The starting design is a 63-residue minibinder with an N-terminal strand and two helices, and it has no reliably predicted position on its target, a DUF192 domain-containing protein from Rhodospirillales. All structures here are computed, and each statement about binding rests on scoring those modelled interfaces rather than on measurement.

Target sequence: MLKRIFLGLTLISLISGTSMPPVLAQSSSGVRFERSSLAIQTASKSHKFSIEIASTERQQQHGLMFRRRMAADAGMLFIYPVPQVITMWMKNTYIPLDMLFIGPDGTIVSIVQRAIPGSLETISSTEPAIAVLEVNGGTVSRLKIKRGDRINYPAFQGTR

Starting binder sequence: PIIFFDFYFDESGLPESMRKLIKKIKELQKEFEESGKDEKIFQEIQKYKSKFEKAYLKWKAAQ

Backbone model:
Amino acid sequence: MLKRIFLGLTLISLISGTSMPPVLAQSSSGVRFERSSLAIQTASKSHKFSIEIASTERQQQHGLMFRRRMAADAGMLFIYPVPQVITMWMKNTYIPLDMLFIGPDGTIVSIVQRAIPGSLETISSTEPAIAVLEVNGGTVSRLKIKRGDRINYPAFQGTR
Amino acid sequence: PIIFFDFYFDESGLPESMRKLIKKIKELQKEFEESGKDEKIFQEIQKYKSKFEKAYLKWKAAQ
């Protein structure tokens, strides 16, 4: 069945009256991410991060690819429905990243620091994880984040 | 960015259909590494991973 050509486009009617569009920039492939926040609870402090959520396959495959910079308190949380050993790479990723592998209860179970931009080497969690938090390379050292620290985020509450 | 999963959990109690998806994913992961990280095999891994996750969520909800 051939598609009919529409001469009458449905107009997207947000005429002025909104101040500014959201800060979220569309990625080069058109992938969009919802924003949220979480806290990293270290031995001494709770550290708040502004995060983007990668929960769909398309979002997770894209990740932070092509990003030229990321704010010091920003990150991306990759969430999966099943605890498993998670494998990542740095393909098309231009900024160095720290990767925090997170167990079902929100505990950091393994850490990779300063993953090399552009590397196709595989990086895996050493234990089953349900999520990965990617932050700027050097964040783990700067905030003294360690295995056993907890991530406070709704997806990890009530999950056993 | 994520590339694929290595399923490390007890598969006992999962329906056979889900176990077959895990087996297919593991086969594709091996082919991916052997091919020098072929992009078409990467996309196939993501396809089966998505199928498994949907099946798992349905199965888990029925427990």
């Amino acid at each position: 069945m051939l598609k009919r050509i529409f001469l009458g486009l449905t107009l997207i009617s947000l005429i002025s009256g909104t101040s500014m569009p959201p800060v979220l920039a569309q990625s080069s492939s058109g992938v969009r991410f919802e924003r949220s926040s979480l806290a990293i609870q270290t031995a001494s402090k709770s550290h708040k991060f502004s995060i983007e959520i990668a929960s769909t396959e398309r979002q997770q495959q894209h990740g932070l690819m092509f990003r030229r910079r990321m704010a010091a308190d920003a990150g991306m949380l990759f969430i999966y429905p099943v605890p498993q050993v998670i494998t990542m790479w740095m393909k098309n990723t231009y900024i160095p990243l720290d990767m925090l592998f997170i167990g079902p209860d929100g505990t950091i179970v393994s850490i990779v620091q300063r993953a090399i931009p552009g590397s196709l080497e595989t990086i895996s969690s050493t234990e089953p994880a349900i999520a990965v938090l990617e932050v700027n390379g050097g964040t783990v050292s700067r905030l003294k984040i360690k295995r056993g620290d907890r991530i406070n985020y709704p997806a990890f509450q009530g999950t056993r | 960015p994520i590339i694929f999963f290595d399923f490390y959990f007890d598969e006992s109690g999962l329906p056979e259909s889900m176990r077959k998806l895990i087996k297919k994913i593991k086969e594709l992961q091996k082919e991916f590494e052997e091919s020098g990280k072929d992009e078409k095999i990467f996309q196939e891994i993501q396809k089966y991973k998505s199928k498994f996750e949907k099946a798992y969520l349905k199965w888990k909800a029925a427990q």

Each round is compared with the incumbent, the best design so far. Residues belong to the binder unless marked as the target's.

Round 1 combines F4->Q and F5->Q in the strand with F32->V in the first helix, and predicted binding is weaker. Neither design docks convincingly, so contacts cannot explain the cost of removing these aromatic rings.

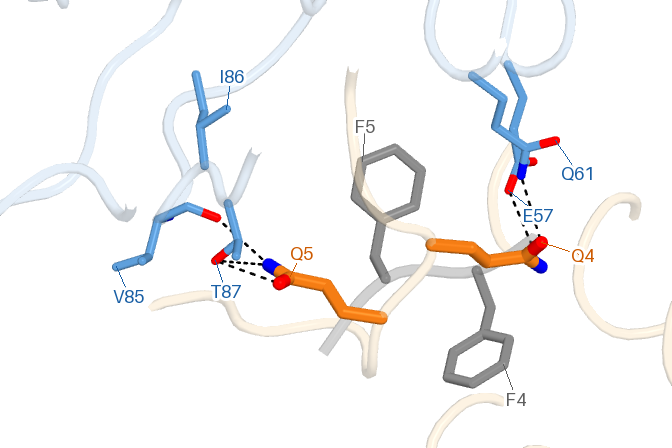
F4->Q and F5->Q near target E57, Q61 and V85 to T87, with the old binder laid onto the new pose (old side chains gray, new ones orange, target residues blue). Throughout, dashed lines are the polar contacts of just the one model drawn; the text counts only contacts that most of the models share.

Round 2 pairs F5->Q with F42->I and E53->I in the second helix, leaving predicted binding essentially unchanged. The binder still finds no settled position, and the starting design remains the incumbent.

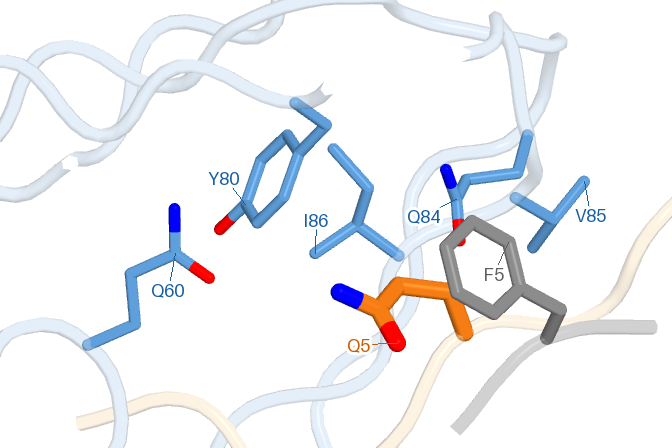
F5->Q near target Q60, Y80 and Q84 to I86, with the old binder laid onto the new pose.

Round 3 introduces I2->Q in the strand and Q46->F in the second helix, for a predicted gain. A well-defined complex appears. Q2 makes a backbone hydrogen bond with target Q60, hydrogen-bonds to target Y80 and Q84, and rests against target Y80, I86 and M88. F46 lies against target helix residues E57 and Q61. An amide offers hydrogen bonds that isoleucine's side chain cannot, and a ring offers broad packing, so either substitution may contribute. Both are carried forward.

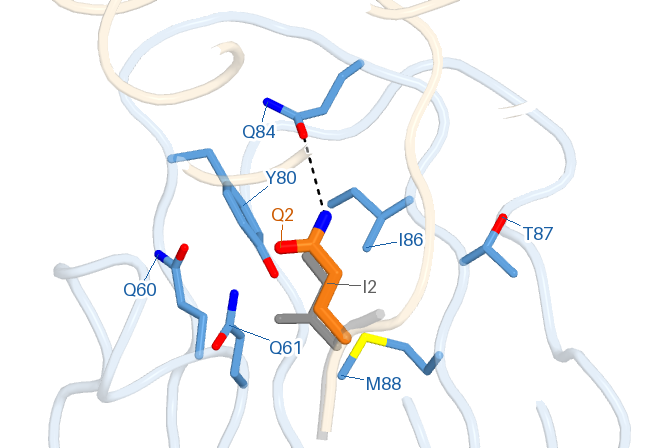
I2->Q with target Q60, Q61, Y80, Q84 and I86 to M88.

In round 4, Q2->K alone is predicted to impair binding. The defined pose disappears, and Q2 stays. Lysine's side chain cannot accept a hydrogen bond and brings charge to a partly nonpolar site, which suggests why the neutral amide fits better.

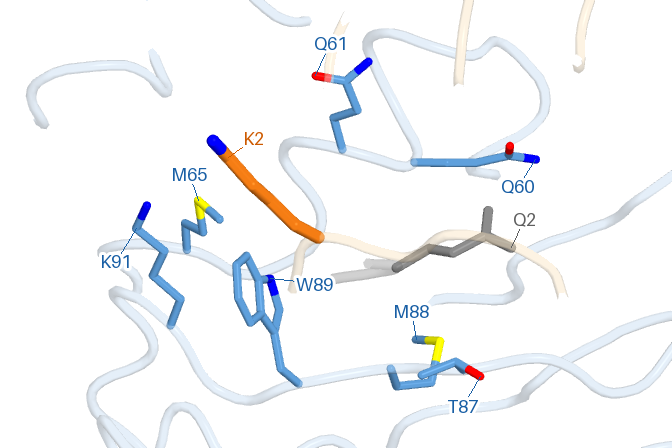
Q2->K with target Q60, Q61, M65, T87 to W89 and K91.

Round 5 makes F4->A in the strand and F42->P in the second helix, and predicted affinity falls. A4 retains the backbone hydrogen bond and packing with target T87, but P42 gives up the contact with target Q61. K49 and E53 also lose their hydrogen bonds to target Q84. Proline may distort the helix, although its effect cannot be separated from alanine's.

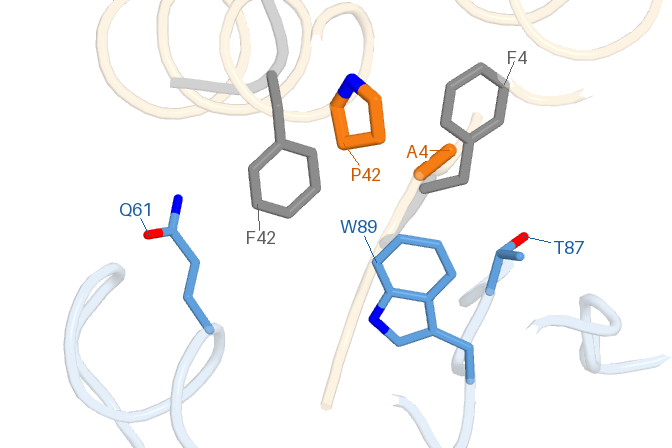
F4->A and F42->P with target Q61, T87 and W89.

Round 6, with Q2->R and the loop substitution F7->N, gives a predicted loss. The binder no longer docks reliably, forfeiting Q2's hydrogen bonds and F7's packing against target V82 and Q84. This is consistent with position 2 disfavoring positive charge, but losing the ring may also matter.

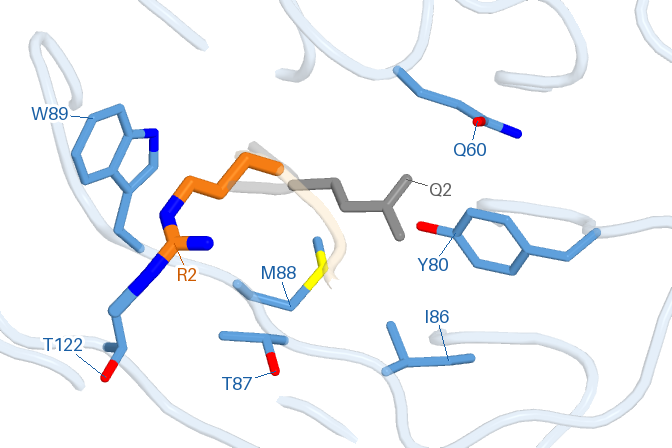
Q2->R with target Q60, Y80, I86 to W89 and T122.

With D6->W in the strand and E39->S in the second helix, round 7 has weaker predicted binding. W6 keeps the backbone hydrogen bond to target V85 and adds packing there. However, S39 loses a glancing contact with target K91, and K49 loses its hydrogen bond to target Q84. The extra bulk apparently does not compensate.

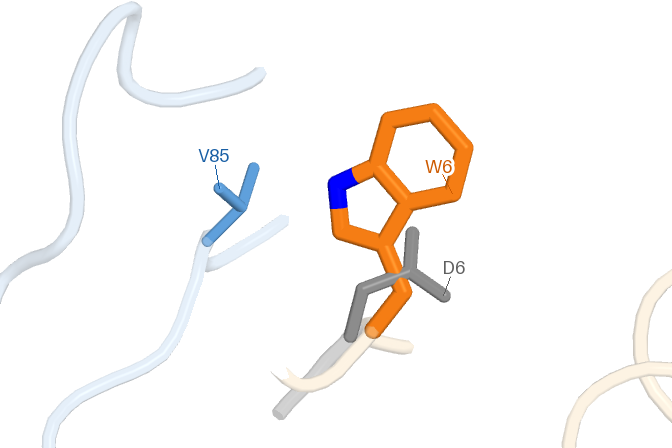
D6->W beside target V85.

Round 8 tests Y8->D, in the loop after the strand, and predicted affinity rises. Y8 packed against target P128, whereas D8 has no persistent partner on the target. That contact appears dispensable, but the interface does not explain the gain. D8 joins the incumbent.

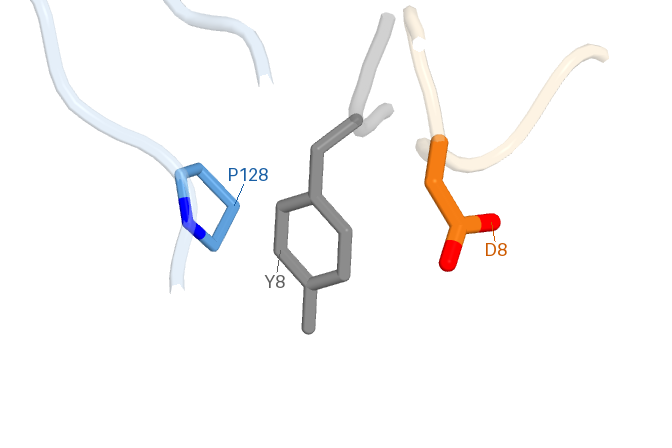
Y8->D near target P128.

In round 9, I3->L and F4->L in the strand, with I45->V in the second helix, are predicted to improve binding. Both strand positions keep their backbone hydrogen bonds with target T87. L4 packs on T87 as F4 did, while L3 retains target W89 but releases T87 and M88. Q2 gains packing on target Q60, and position 45 stays clear of the target. These nonpolar exchanges may let the strand seat better, and all three are kept.

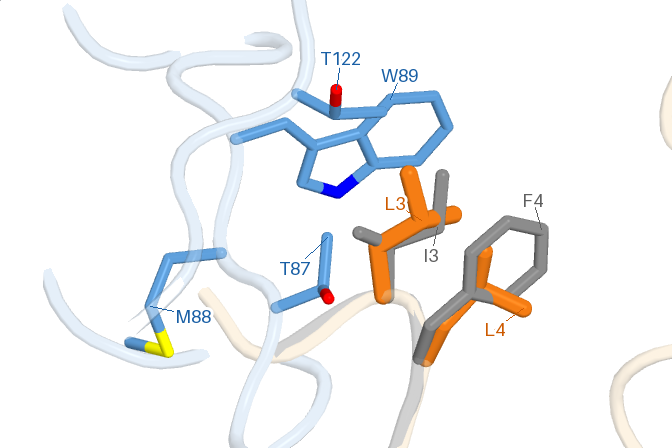
I3->L and F4->L with target T87 to W89 and T122.

Round 10 brings Q2->N, L3->N and F46->T, and the result is a large predicted loss. No dependable pose remains. The substitutions shorten the amide that reached target Y80, put a polar group where leucine met target W89, and remove the ring from target E57 and Q61. Any of these could be responsible.

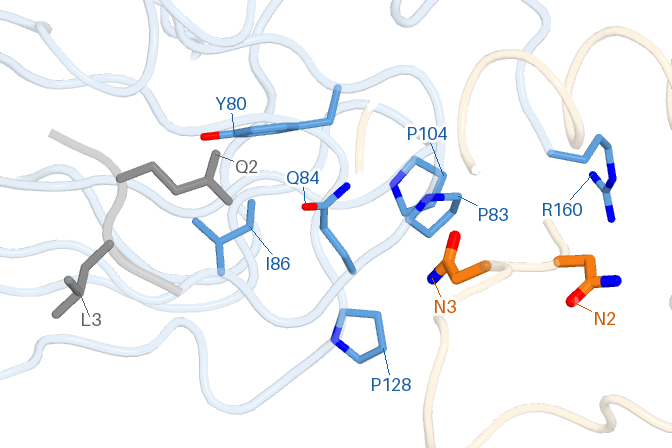
Q2->N and L3->N with target Y80, P83, Q84, I86, P104, P128 and R160, the variant laid onto the earlier design's pose.

Round 11 changes the second helix through F42->Q and F52->L, and predicted binding is stronger. Q42 only grazes target Q61, where F42 packed, and L52 drops a marginal contact with target V82. Elsewhere, E39 forms a salt bridge with target K91, L57 meets target V82, and L3 packs on target T87. The smaller side chains may allow a favorable adjustment of the helix. This variant becomes the incumbent.

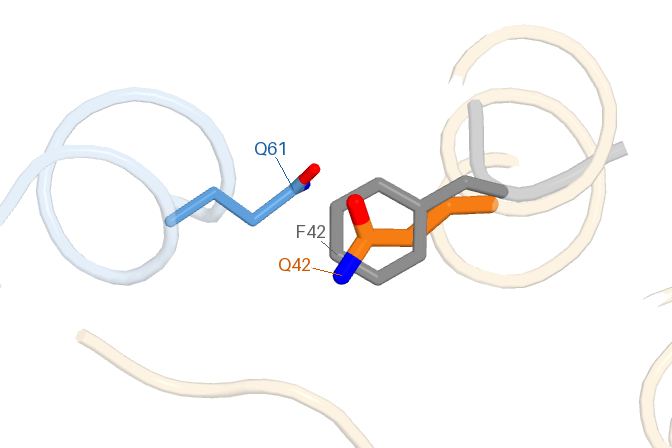
F42->Q beside target Q61.

For round 12, D6->E in the strand and K37->F in the loop between the helices yield a predicted gain. Position 6 keeps its backbone hydrogen bond with target V85, and position 37 still contacts target W89. A phenyl ring plausibly suits tryptophan better than lysine does, though neither substitution is isolated. Both are retained, even though Q2 no longer packs on target M88, nor L3 on target T87.

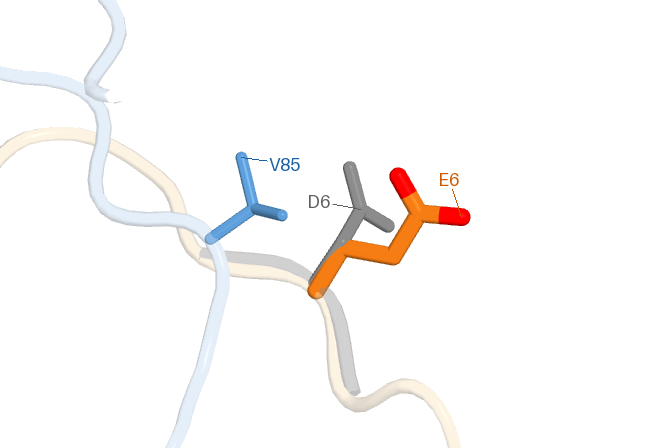
D6->E beside target V85.

Round 13 applies P1->Q at the strand's tip and F9->V in the following loop, and predicted affinity falls. Q1 preserves proline's packing on target Q61, H62, M65 and W89 and its backbone bond to W89, adding a hydrogen bond to the backbone of target K91. D8 gains a backbone bond to target P83, and L3 again meets target T87. However, V9 only brushes target V82, L57 leaves it, and E53 loses its bond to target Q84. Q2 switches its hydrogen bond from target Y80 to Q84. Reduced cover over V82 may outweigh the additions.

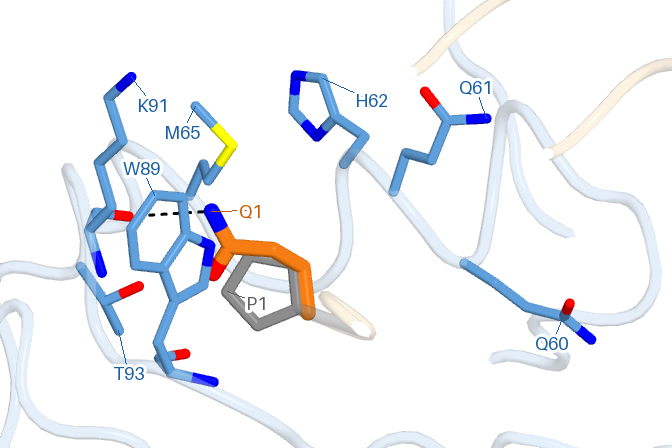
P1->Q with target Q60 to H62, M65, W89, K91 and T93.

In round 14, the strand substitutions F5->V and E6->R are predicted to impair binding severely. F5 lightly touched target Q84 and V85, and V5 reaches only Q84. R6 keeps the backbone bond to target V85 and adds packing, while L3 gains contact with target T87, M88 and T122. K49 loses its bond to target Q84, and E53 is no longer close to the like-charged target E57. These mixed shifts do not explain so large a loss.

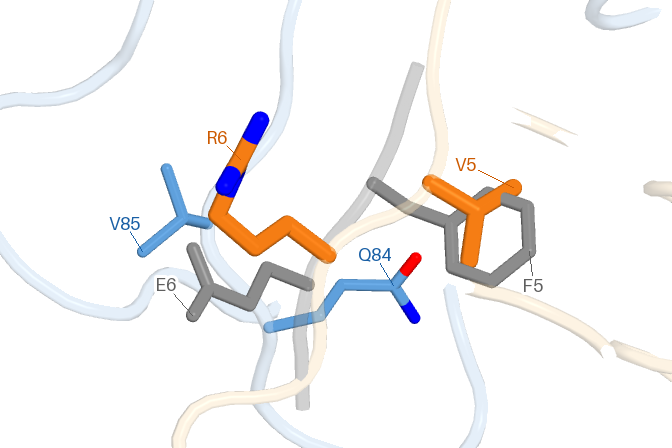
F5->V and E6->R with target Q84 and V85.

Round 15 joins L3->T in the strand to K49->Y in the second helix, and predicted binding is much weaker. The pose becomes uncertain. Threonine offers less nonpolar surface to target W89, and tyrosine may not reproduce lysine's hydrogen bond to target Q84, so either could contribute.

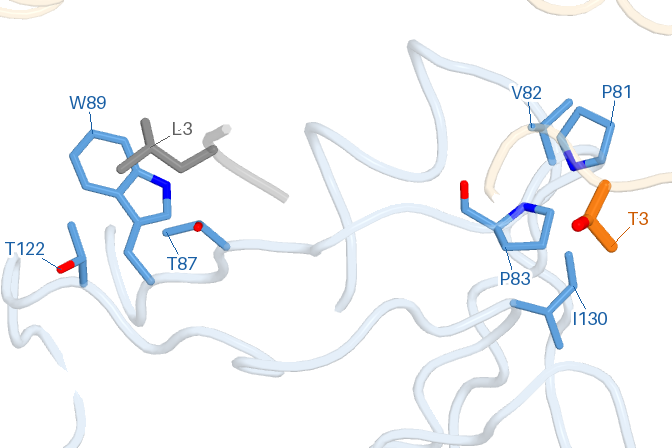
L3->T with target P81 to P83, T87, W89, T122 and I130, the variant laid onto the earlier design's pose.

Round 16 combines P1->Q with the helix reversion L52->F, giving a predicted loss. Position 52 has no lasting target contact in either form. Q1 again keeps proline's contacts and adds the bond to target K91, and Q2 again trades target Y80 for Q84. The recurrence suggests that proline helps position Q2, although P1->Q is not tested alone.

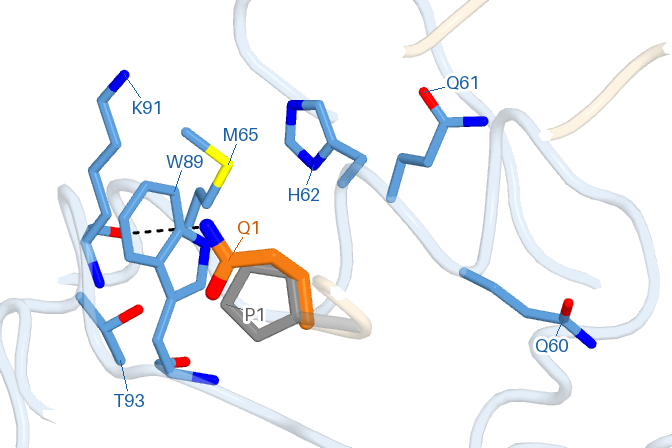
P1->Q with target Q60 to H62, M65, W89, K91 and T93.

Round 17 makes L3->K in the strand and Y56->H in the second helix, and predicted affinity falls sharply. The binder loses its defined placement, including L3 on target W89 and Y56 on target V82. Both substitutions put more polar groups against nonpolar partners, a plausible cause that neither can be assigned alone.

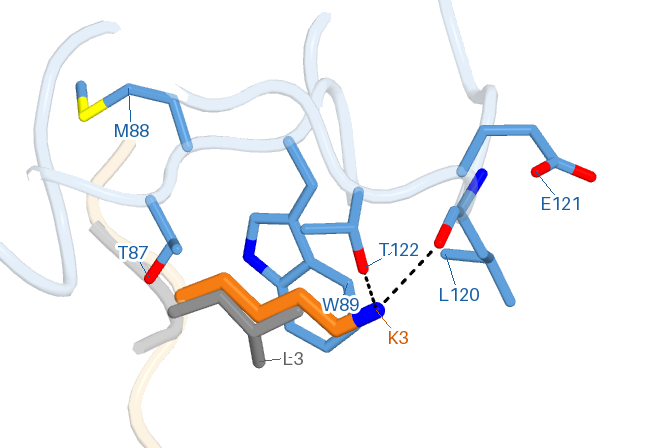
L3->K with target T87 to W89 and L120 to T122.

The best design is the incumbent from round 12, with a confidently modelled interface and far stronger predicted binding than the start. It carries I2->Q, I3->L, F4->L, D6->E, Y8->D, K37->F, F42->Q, I45->V, Q46->F and F52->L.

Final binder sequence: PQLLFEFDFDESGLPESMRKLIKKIKELQKEFEESGFDEKIQQEVFKYKSKLEKAYLKWKAAQ

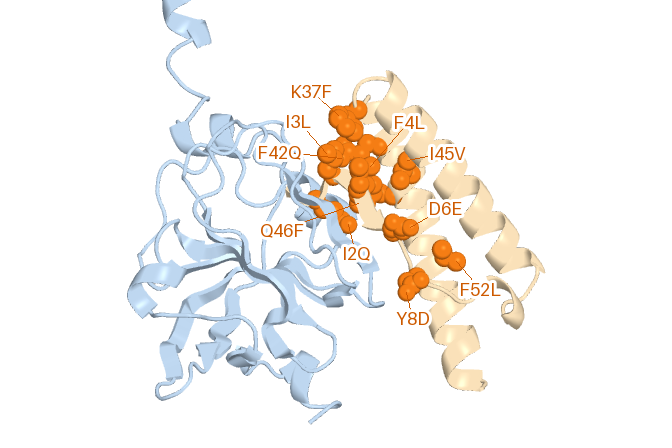
The whole final complex, with the target pale blue, the binder pale orange and side chains that differ from the start as orange spheres.

Against this target, the predictions favor a binder strand whose backbone pairs with target V85, T87 and W89 through positions 1, 3, 4 and 6. They favor proline at 1 and a neutral glutamine at 2, reaching target Q60 and Y80. Nonpolar side chains suit target W89 (L3 and F37) and target V82 (F7, F9, Y56 and L57). Along the second helix, the favored arrangement places F46 against target E57 and Q61, with polar residues hydrogen-bonding to target Q61 (Q43), E57 (S50) and Q84 (K49 and E53).

The predictions disfavor positive charge at 2 and, on evidence from combined substitutions only, polar residues at 3, tryptophan or arginine at 6, proline at 42 and less cover over target V82. Added contacts alone are a poor guide, since several variants gain them while predicted binding weakens.